# Fitting a nanobody to a bacterial glutaredoxin domain

This site on a bacterial glutaredoxin domain-containing protein poses a mixed chemical problem. A Cys-Pro-Tyr-Cys motif sits among nonpolar side chains, exposed loop backbone and charged helices, so a binder has to cover greasy surface while compensating any polar groups it takes out of water.

Target sequence: MTVKVFALSTCPYCRMTRKYLDENAVAYDVVEVDLLEGQARTDAIDEVKRLSGGSSFPVVIIGDEVIVGFNKKRIKELLGL

Starting nanobody: EVQLLESGGGEVQPGGSLRLSCAASGFTFSLRLMSWYRQAPGKQREWVSTILFDGDPDYAESVKGRFTISRDNAKNTLYLQMSSLRAEDTAVYYCATDDEGSVTADLNGGMKYWGQGTLVTVKP

Folding the sequences together gives this model.
Amino acid sequence: MTVKVFALSTCPYCRMTRKYLDENAVAYDVVEVDLLEGQARTDAIDEVKRLSGGSSFPVVIIGDEVIVGFNKKRIKELLGL
Amino acid sequence: EVQLLESGGGEVQPGGSLRLSCAASGFTFSLRLMSWYRQAPGKQREWVSTILFDGDPDYAESVKGRFTISRDNAKNTLYLQMSSLRAEDTAVYYCATDDEGSVTADLNGGMKYWGQGTLVTVKP
């Protein structure tokens, strides 16, 4: 099961999400969209819109499931934590 | 209405300490996460620290081990204890919060509510 997080470095909800994953030893990829530049940033924003229907952060992808926002309960359910 | 008022800024020598306070009103303080941000001249505002309603803190890497965020729910006050201050810590410091129950931030925004800021100057 793959886990990916689209985040902003200035976003407390993103930090809380990553802290929860770290505390549970969950491996994940992270993209800090506000730290990207140029086409990489544009591509990341477009991907977030495609996956979540908006531009709100964090966006957590677990397998085929998409979670928008800080949601420990949903992460716990999907990962069996 | 939500109001946030920072105080405690001033000039300090490198290696010195300051304690910032943020007096809050117009909401149930004990149920909100509270954050500190800062903005140096000519730079974008950056996140410094957040404390959850249960007291769980988190910090930007640049301030870990030097800054301590705390809250006093009885006094509706947020604190930032700053120590080992460096020239790069010079900035206007803002306290901030969001609506109760918020779980997202937009690319252009962080927190919904902001104080006016308090200036911290670390002399060269």
């Amino acid at each position: 099961m793959t886990v990916k997080v689209f985040a902003l470095s200035t976003c407390p909800y993103c930090r809380m999400t990553r802290k929860y994953l770290d505390e549970n030893a969950v491996a994940y990829d992270v993209v800090e969209v506000d730290l990207l530049e140029g086409q990489a940033r544009t591509d990341a924003i477009d991907e977030v819109k495609r996956l979540s229907g908006g531009s709100s952060f964090p966006v957590v992808i677990i397998g085929d499931e998409v979670i928008v926002g800080f949601n420990k309960k949903r992460i716990k359910e999907l990962l069996g934590l | 209405e939500v109001q946030l008022l920072e105080s405690g800024g001033g000039e300090v020598q490198p290696g010195g300490s300051l304690r910032l306070s943020c007096a809050a009103s117009g909401f149930t303080f004990s149920l909100r996460l509270m954050s500190w941000y800062r903005q140096a001249p000519g730079k974008q505002r950056e996140w410094v620290s957040t404390i959850l309603f249960d007291g769980d803190p988190d910090y930007a890497e640049s301030v870990k081990g030097r800054f301590t965020i705390s809250r006093d729910n009885a006094k509706n006050t947020l604190y930032l204890q700053m120590s080992s201050l460096r020239a790069e810590d010079t900035a206007v410091y803002y306290c901030a919060t969001d609506d109760e129950g918020s779980v997202t931030a937009d690319l252009n925004g962080g927190m919904k509510y902001w104080g006016q800021g308090t200036l911290v100057t670390v002399k060269p």

All structures and binding changes here are computed predictions, not laboratory observations. Numbering runs sequentially along each chain, without an antibody scheme. Each step edits the parent sequence, meaning the best nanobody so far, and is compared with it.

## The target's Arg15 edge and cysteine motif

Tyr59Glu, in CDR2, makes for an essentially unchanged binder in the prediction. The tyrosine hydrogen-bonds to target Arg15 through its backbone, while the glutamate only grazes that residue. An opposite charge nearby does not guarantee a salt bridge, and Tyr59 stays.

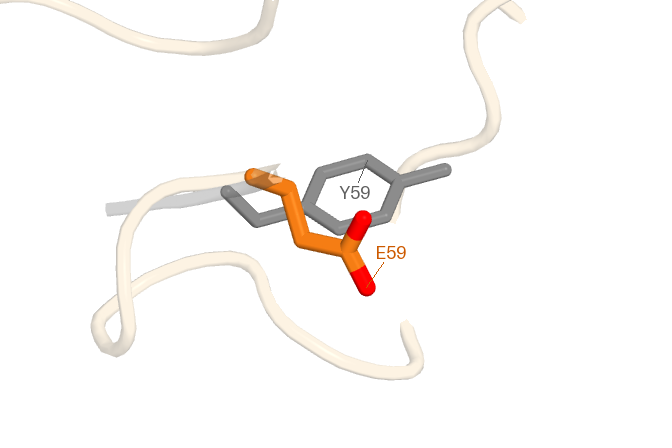
Tyr59Glu is shown with the old side chain gray and the new one orange; target residues, blue in other close-ups, are too distant to be drawn. Dashes in these pictures mark polar contacts in a single prediction; the text follows the consensus of the predictions, so the two can differ.

In the modelled complex, the CDR3 variant Ala105Met binds far more favorably than the parent sequence. Methionine keeps alanine's packing on target Cys11 and Tyr13 and its backbone bond with Phe57, and also reaches Leu8. Binder Asp106 and Leu107 gain hydrogen bonds to target Ser55. The longer nonpolar chain probably fills spare room and helps seat the loop. Met105 is carried forward.

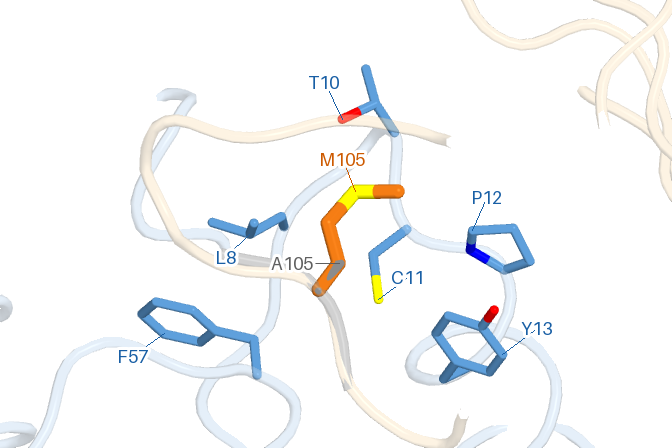
Ala105Met is shown with target Leu8, Thr10, Cys11, Pro12, Tyr13 and Phe57.

Asp98Phe, also in CDR3, is predicted to be strongly affinity-reducing. Aspartate both touches and hydrogen-bonds to target Tyr13. Phenylalanine lies against Pro12 and Tyr13 but cannot make that bond, and binder Met105 loses target Leu8. A new backbone bond from binder Ser102 to Tyr13 apparently does not compensate, so Asp98 stays.

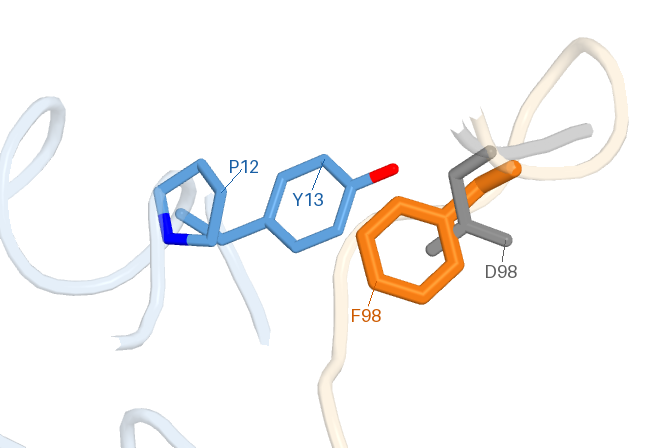
Asp98Phe is shown with target Pro12 and Tyr13.

Met105Tyr makes for about the same predicted binding. The ring retains methionine's contacts, adds target Thr10 and Pro12, and hydrogen-bonds to Thr10, while binder Leu107 picks up target Leu8. The pocket seems to accept either large side chain, but the extra contacts bring no clear benefit. Methionine remains.

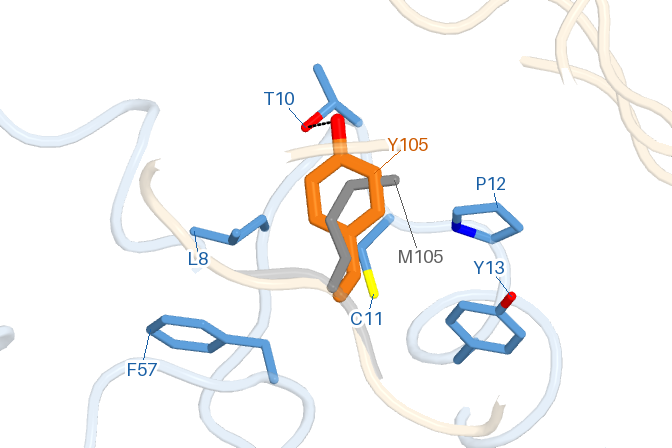
Met105Tyr is shown with target Leu8, Thr10, Cys11, Pro12, Tyr13 and Phe57.

The Asp98Lys variant is computed to bind far less favorably and is dropped. Lysine still touches target Tyr13, but the hydrogen bond disappears. Binder Tyr37 also loses its bond to the target Thr10 backbone, and binder Met105 slips off Leu8. Two very different replacements now fare badly, suggesting that position 98 needs a compact hydrogen-bond acceptor.

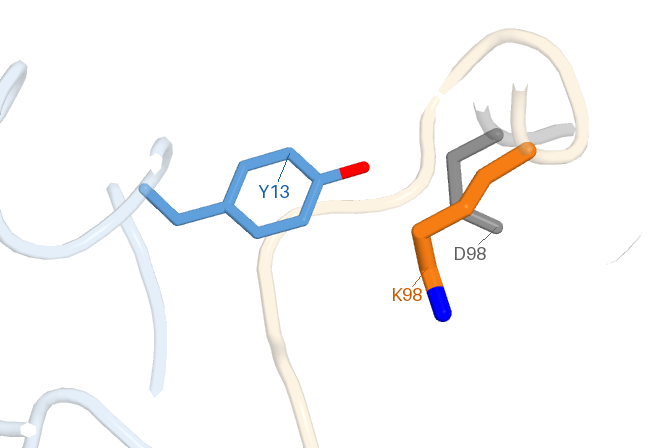
Asp98Lys is shown with target Tyr13.

## CDR3 along the target's loops and Tyr13

Thr104Val comes out as affinity-neutral in the model. Valine replaces a hydroxyl with a methyl and rests on the same target residues, Ser56 and Val68, while binder Asp106 shifts its hydrogen bond from target Ser55 to Ser56. The threonine hydroxyl looks dispensable, though the parent sequence keeps it.

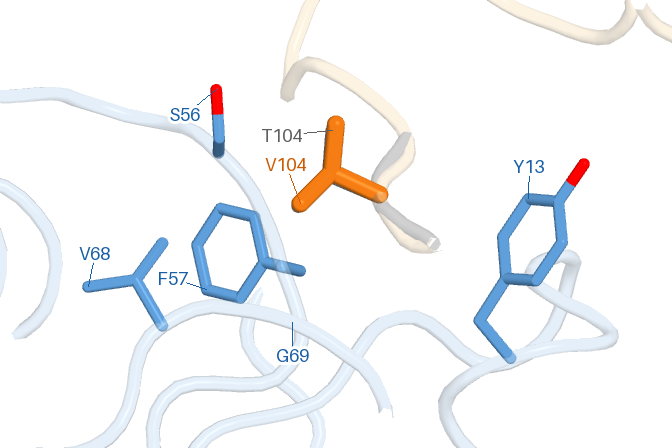
Thr104Val is shown with target Tyr13, Ser56, Phe57, Val68 and Gly69.

Ser102Leu is expected to make a worse binder. Both side chains lie against target Tyr13, and the only other change is a new contact between binder Asp58 and target Lys19. The contacts do not explain the decline. Ser102 is retained.

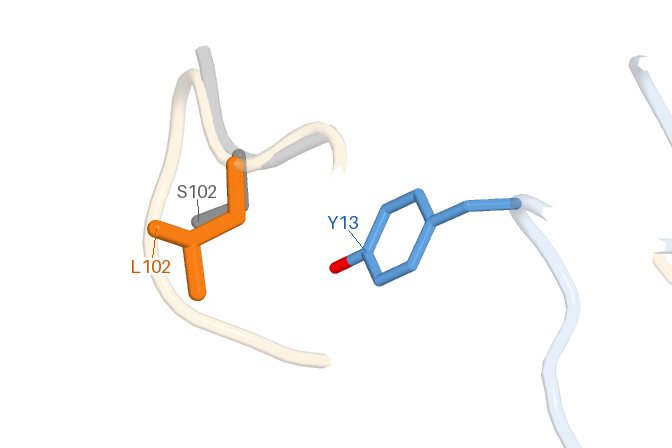
Ser102Leu is shown with target Tyr13.

In the computed complex, Leu107Ile binds about as favorably as the parent sequence. Isoleucine preserves the packing on target Ile45 and Phe57 and the backbone bond with Ser55, and adds Leu8. Either isomer appears to cover this nonpolar patch adequately, so leucine stays.

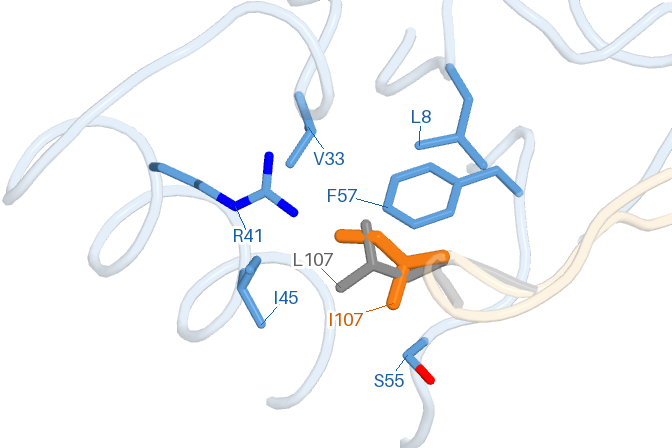
Leu107Ile is shown with target residues including Leu8, Ile45, Ser55 and Phe57.

Val103Leu is affinity-reducing in this prediction. Valine sits on target Gly69 and Phe70 and pairs its backbone with that of Phe70. Leucine holds on to Phe70 but loses Gly69, which may reflect a poorer fit against the loop in this parent sequence. The edit is set aside.

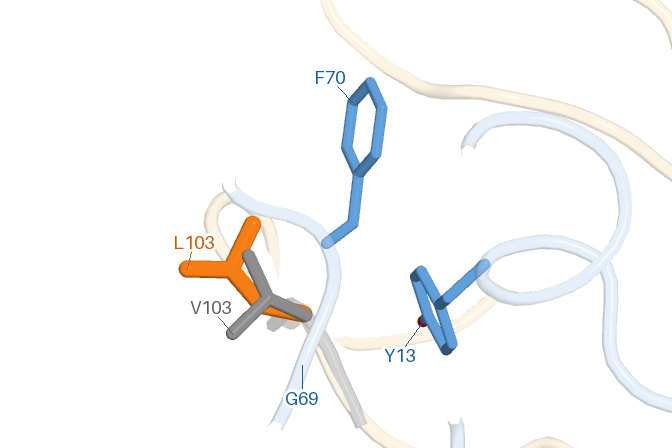
Val103Leu is shown with target Tyr13, Gly69 and Phe70.

## CDR2 and the helix bearing target Tyr13

Phe53Pro, in CDR2, makes for a better predicted binder. Neither residue has a lasting contact with the target, but the neighbours gain some: binder Thr50 meets target Met16, binder Leu52 meets Phe70, and binder Asp58 meets Lys19. Proline restricts the backbone, so it may favor a loop shape that presents those residues better. Pro53 joins Met105 in the parent sequence.

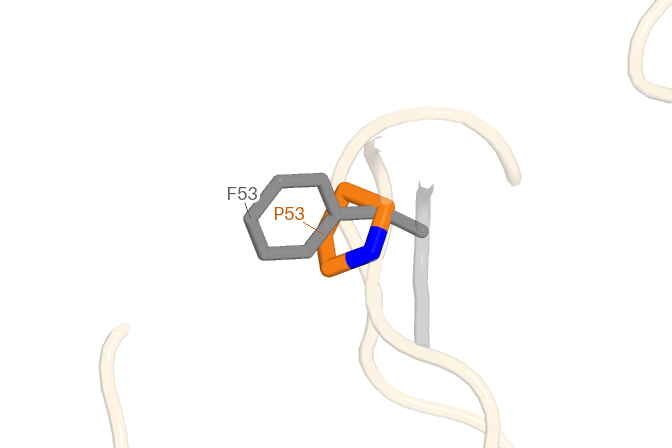
Phe53Pro is shown with no target residue near enough to be drawn.

Back in CDR3, Ser102Met is modelled to bind about as favorably as the new parent sequence. Methionine leans on target Tyr13 as serine does, and binder Thr50 loses target Met16. Size alone therefore seems unlikely to explain the leucine result, although the parent sequences differ. Serine stays.

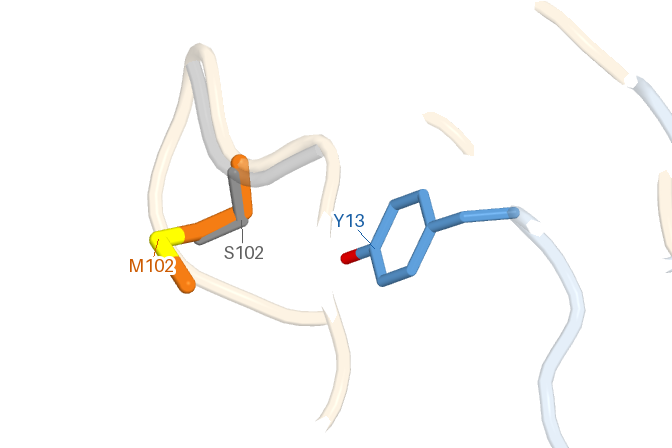
Ser102Met is shown with target Tyr13.

Pro57Ile, in CDR2, is predicted to be affinity-enhancing. Proline's backbone hydrogen bond to target Lys19 is lost, and isoleucine only brushes Met16 and Lys19. However, binder Asp54 gains a salt bridge with target Lys72. The benefit is plausibly indirect, with the loop settling differently once this proline is gone. Ile57 is carried forward.

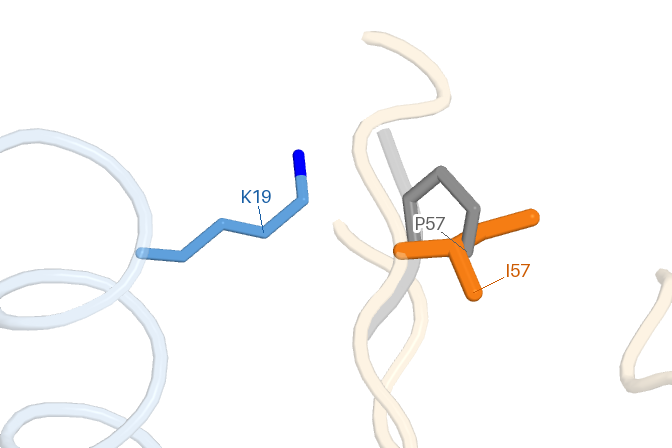
Pro57Ile is shown with target Lys19.

## The target's serine loop and helical faces

Asp106His, in CDR3, leaves predicted binding about where it was. In the current parent sequence, aspartate hydrogen-bonds to target Ser56, whereas histidine rests against Ser55. Neither the negative charge nor that particular bond seems essential, and the edit is not kept.

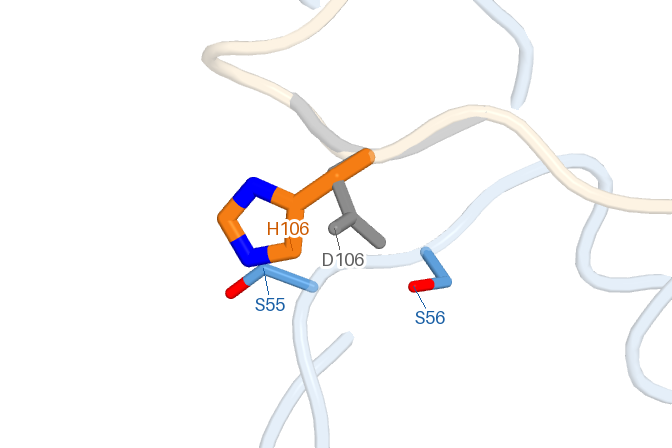
Asp106His is shown with target Ser55 and Ser56.

The CDR3 variant Met111Tyr binds far less favorably in the model. Methionine touches target Pro12, and tyrosine reaches both Pro12 and Tyr13. Around it, binder Tyr37 loses its packing on target Thr10, binder Ser102 leaves Tyr13, and binder Met105 trades Leu8 for Pro12. The rigid ring probably crowds the motif and displaces its neighbours. Met111 remains.

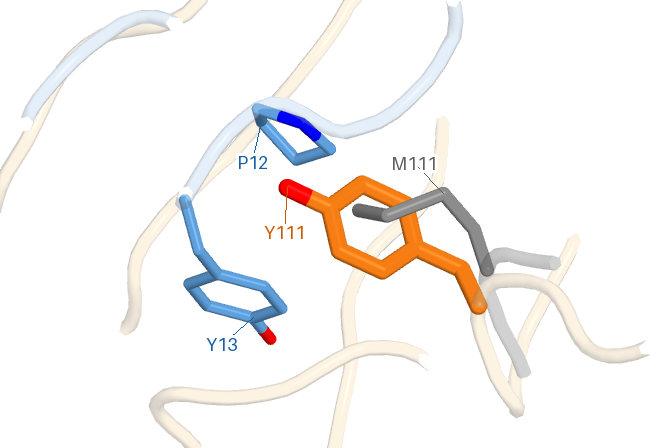
Met111Tyr is shown with target Pro12 and Tyr13.

Thr104Gln is computed to be affinity-neutral. Glutamine stays against target Ser56 and adds a hydrogen bond to it, but gives up Val68. Together with the valine result, this suggests a position that tolerates both polar and nonpolar side chains. Threonine is retained.

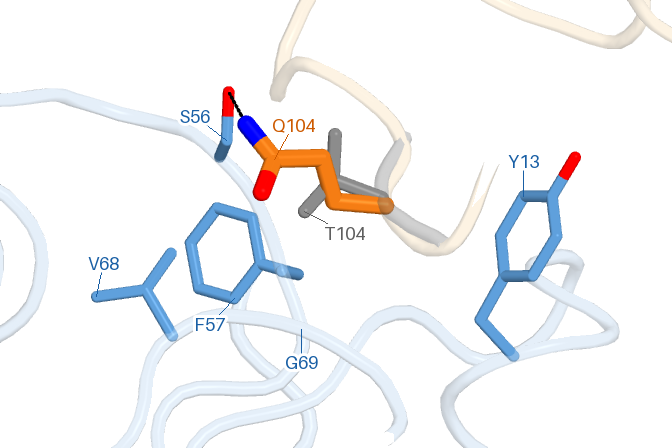
Thr104Gln is shown with target Tyr13, Ser56, Phe57, Val68 and Gly69.

Asp56Tyr, in CDR2, makes for a far worse predicted binder. Aspartate forms salt bridges with target Lys19 and Lys72, despite the nearby negative charge of Glu23. Tyrosine touches Met16 and Lys19 but forms neither bridge. Binder Asp54 also loses Lys72, and binder Leu52 loses Phe70. Pairing with the lysines apparently outweighs any repulsion from Glu23, so Asp56 stays.

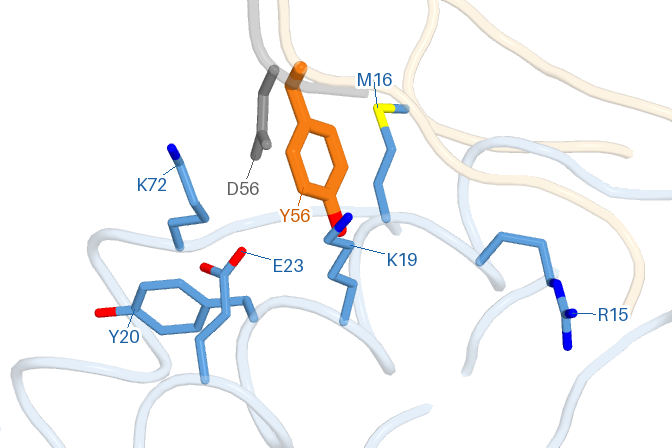
Asp56Tyr is shown with target residues including Met16, Lys19, Glu23 and Lys72.

## The backbone at target Gly69 and Phe70

In the modelled complex, Val103Thr binds about as favorably as the parent sequence. Threonine has nearly the shape of valine and keeps both the packing on target Gly69 and Phe70 and the backbone bond. A hydroxyl seems acceptable here but offers no clear gain, and valine stays.

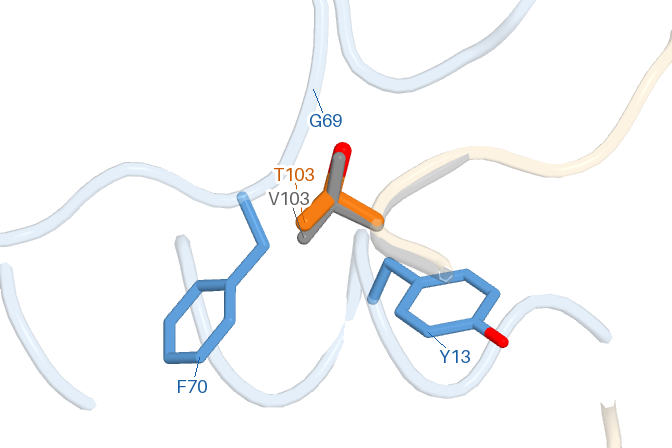
Val103Thr is shown with target Tyr13, Gly69 and Phe70.

Val103Asn is predicted to be affinity-neutral. Asparagine preserves valine's contacts and adds a hydrogen bond to the target Phe70 backbone, while binder Met105 loses target Tyr13. These changes may offset each other, or the bond may merely repay the cost of taking an amide out of water. The edit is not kept.

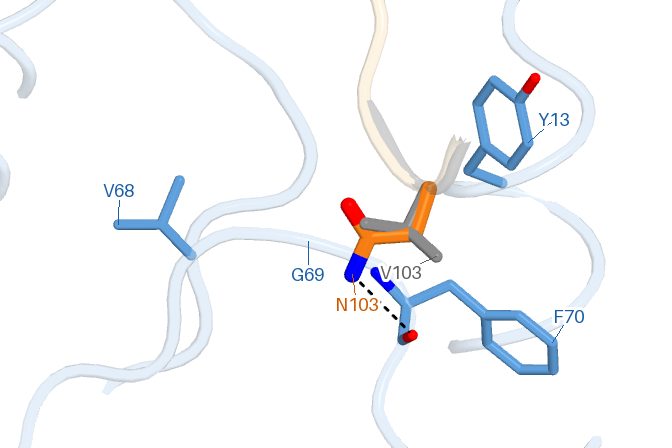
Val103Asn is shown with target Tyr13, Val68, Gly69 and Phe70.

Val103Leu, now on the parent sequence carrying Pro53 and Ile57, makes for about the same computed binding. Leucine again keeps target Phe70 and loses Gly69, but this time binder Ser102 gains a hydrogen bond to target Tyr13. That may cushion the loss, and it suggests that an edit's effect depends on its background. Val103 remains.

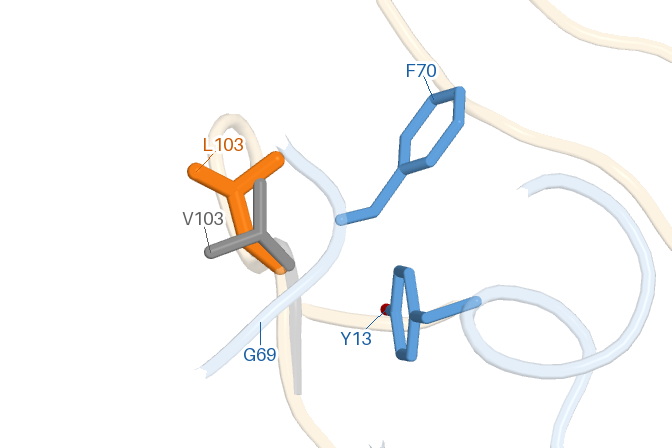
Val103Leu is shown with target Tyr13, Gly69 and Phe70.

## The whole interface

The best design carries Phe53Pro, Pro57Ile and Ala105Met. It has a confidently modelled interface and is predicted to bind far better than the starting nanobody.

Its sequence: EVQLLESGGGEVQPGGSLRLSCAASGFTFSLRLMSWYRQAPGKQREWVSTILPDGDIDYAESVKGRFTISRDNAKNTLYLQMSSLRAEDTAVYYCATDDEGSVTMDLNGGMKYWGQGTLVTVKP

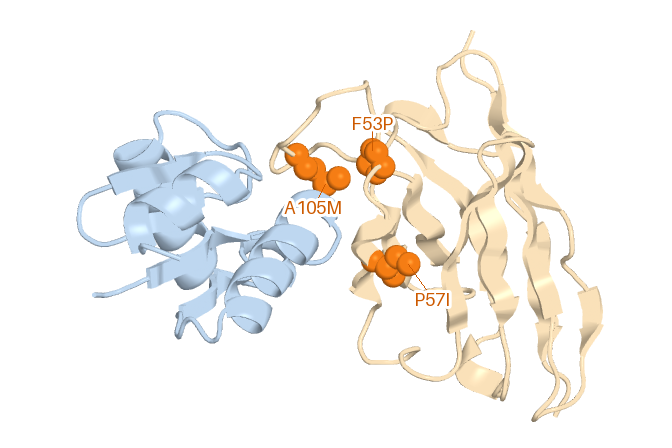
The whole complex is shown with the target pale blue, the binder pale orange, and the side chains from Phe53Pro, Pro57Ile and Ala105Met as orange spheres.

At the cysteine motif, the predictions favor a large side chain at binder position 105, methionine or tyrosine, that reaches target Leu8 while covering Cys11 and Tyr13. They also favor binder Asp98 as a hydrogen-bond partner for Tyr13, and flexible Met111 against target Pro12. Binder positions 103, 105 and 107 pair their backbones with target Phe70, Phe57 and Ser55, respectively. A compact residue suits 103 and leucine or isoleucine suits 107, while 104 and 106 tolerate the changes tried.

In CDR2, the predictions favor acidic residues at 54 and 56 facing the target's lysines, with Pro53 and Ile57 probably acting through loop shape. They argue against replacing Asp56 or Asp98, putting tyrosine at 111, or using leucine at 102 and, less consistently, at 103. Extra bulk is favored where it appears to fill free space, and is best avoided where it costs the Tyr13 hydrogen bond, the lysine salt bridges or the packing around the motif.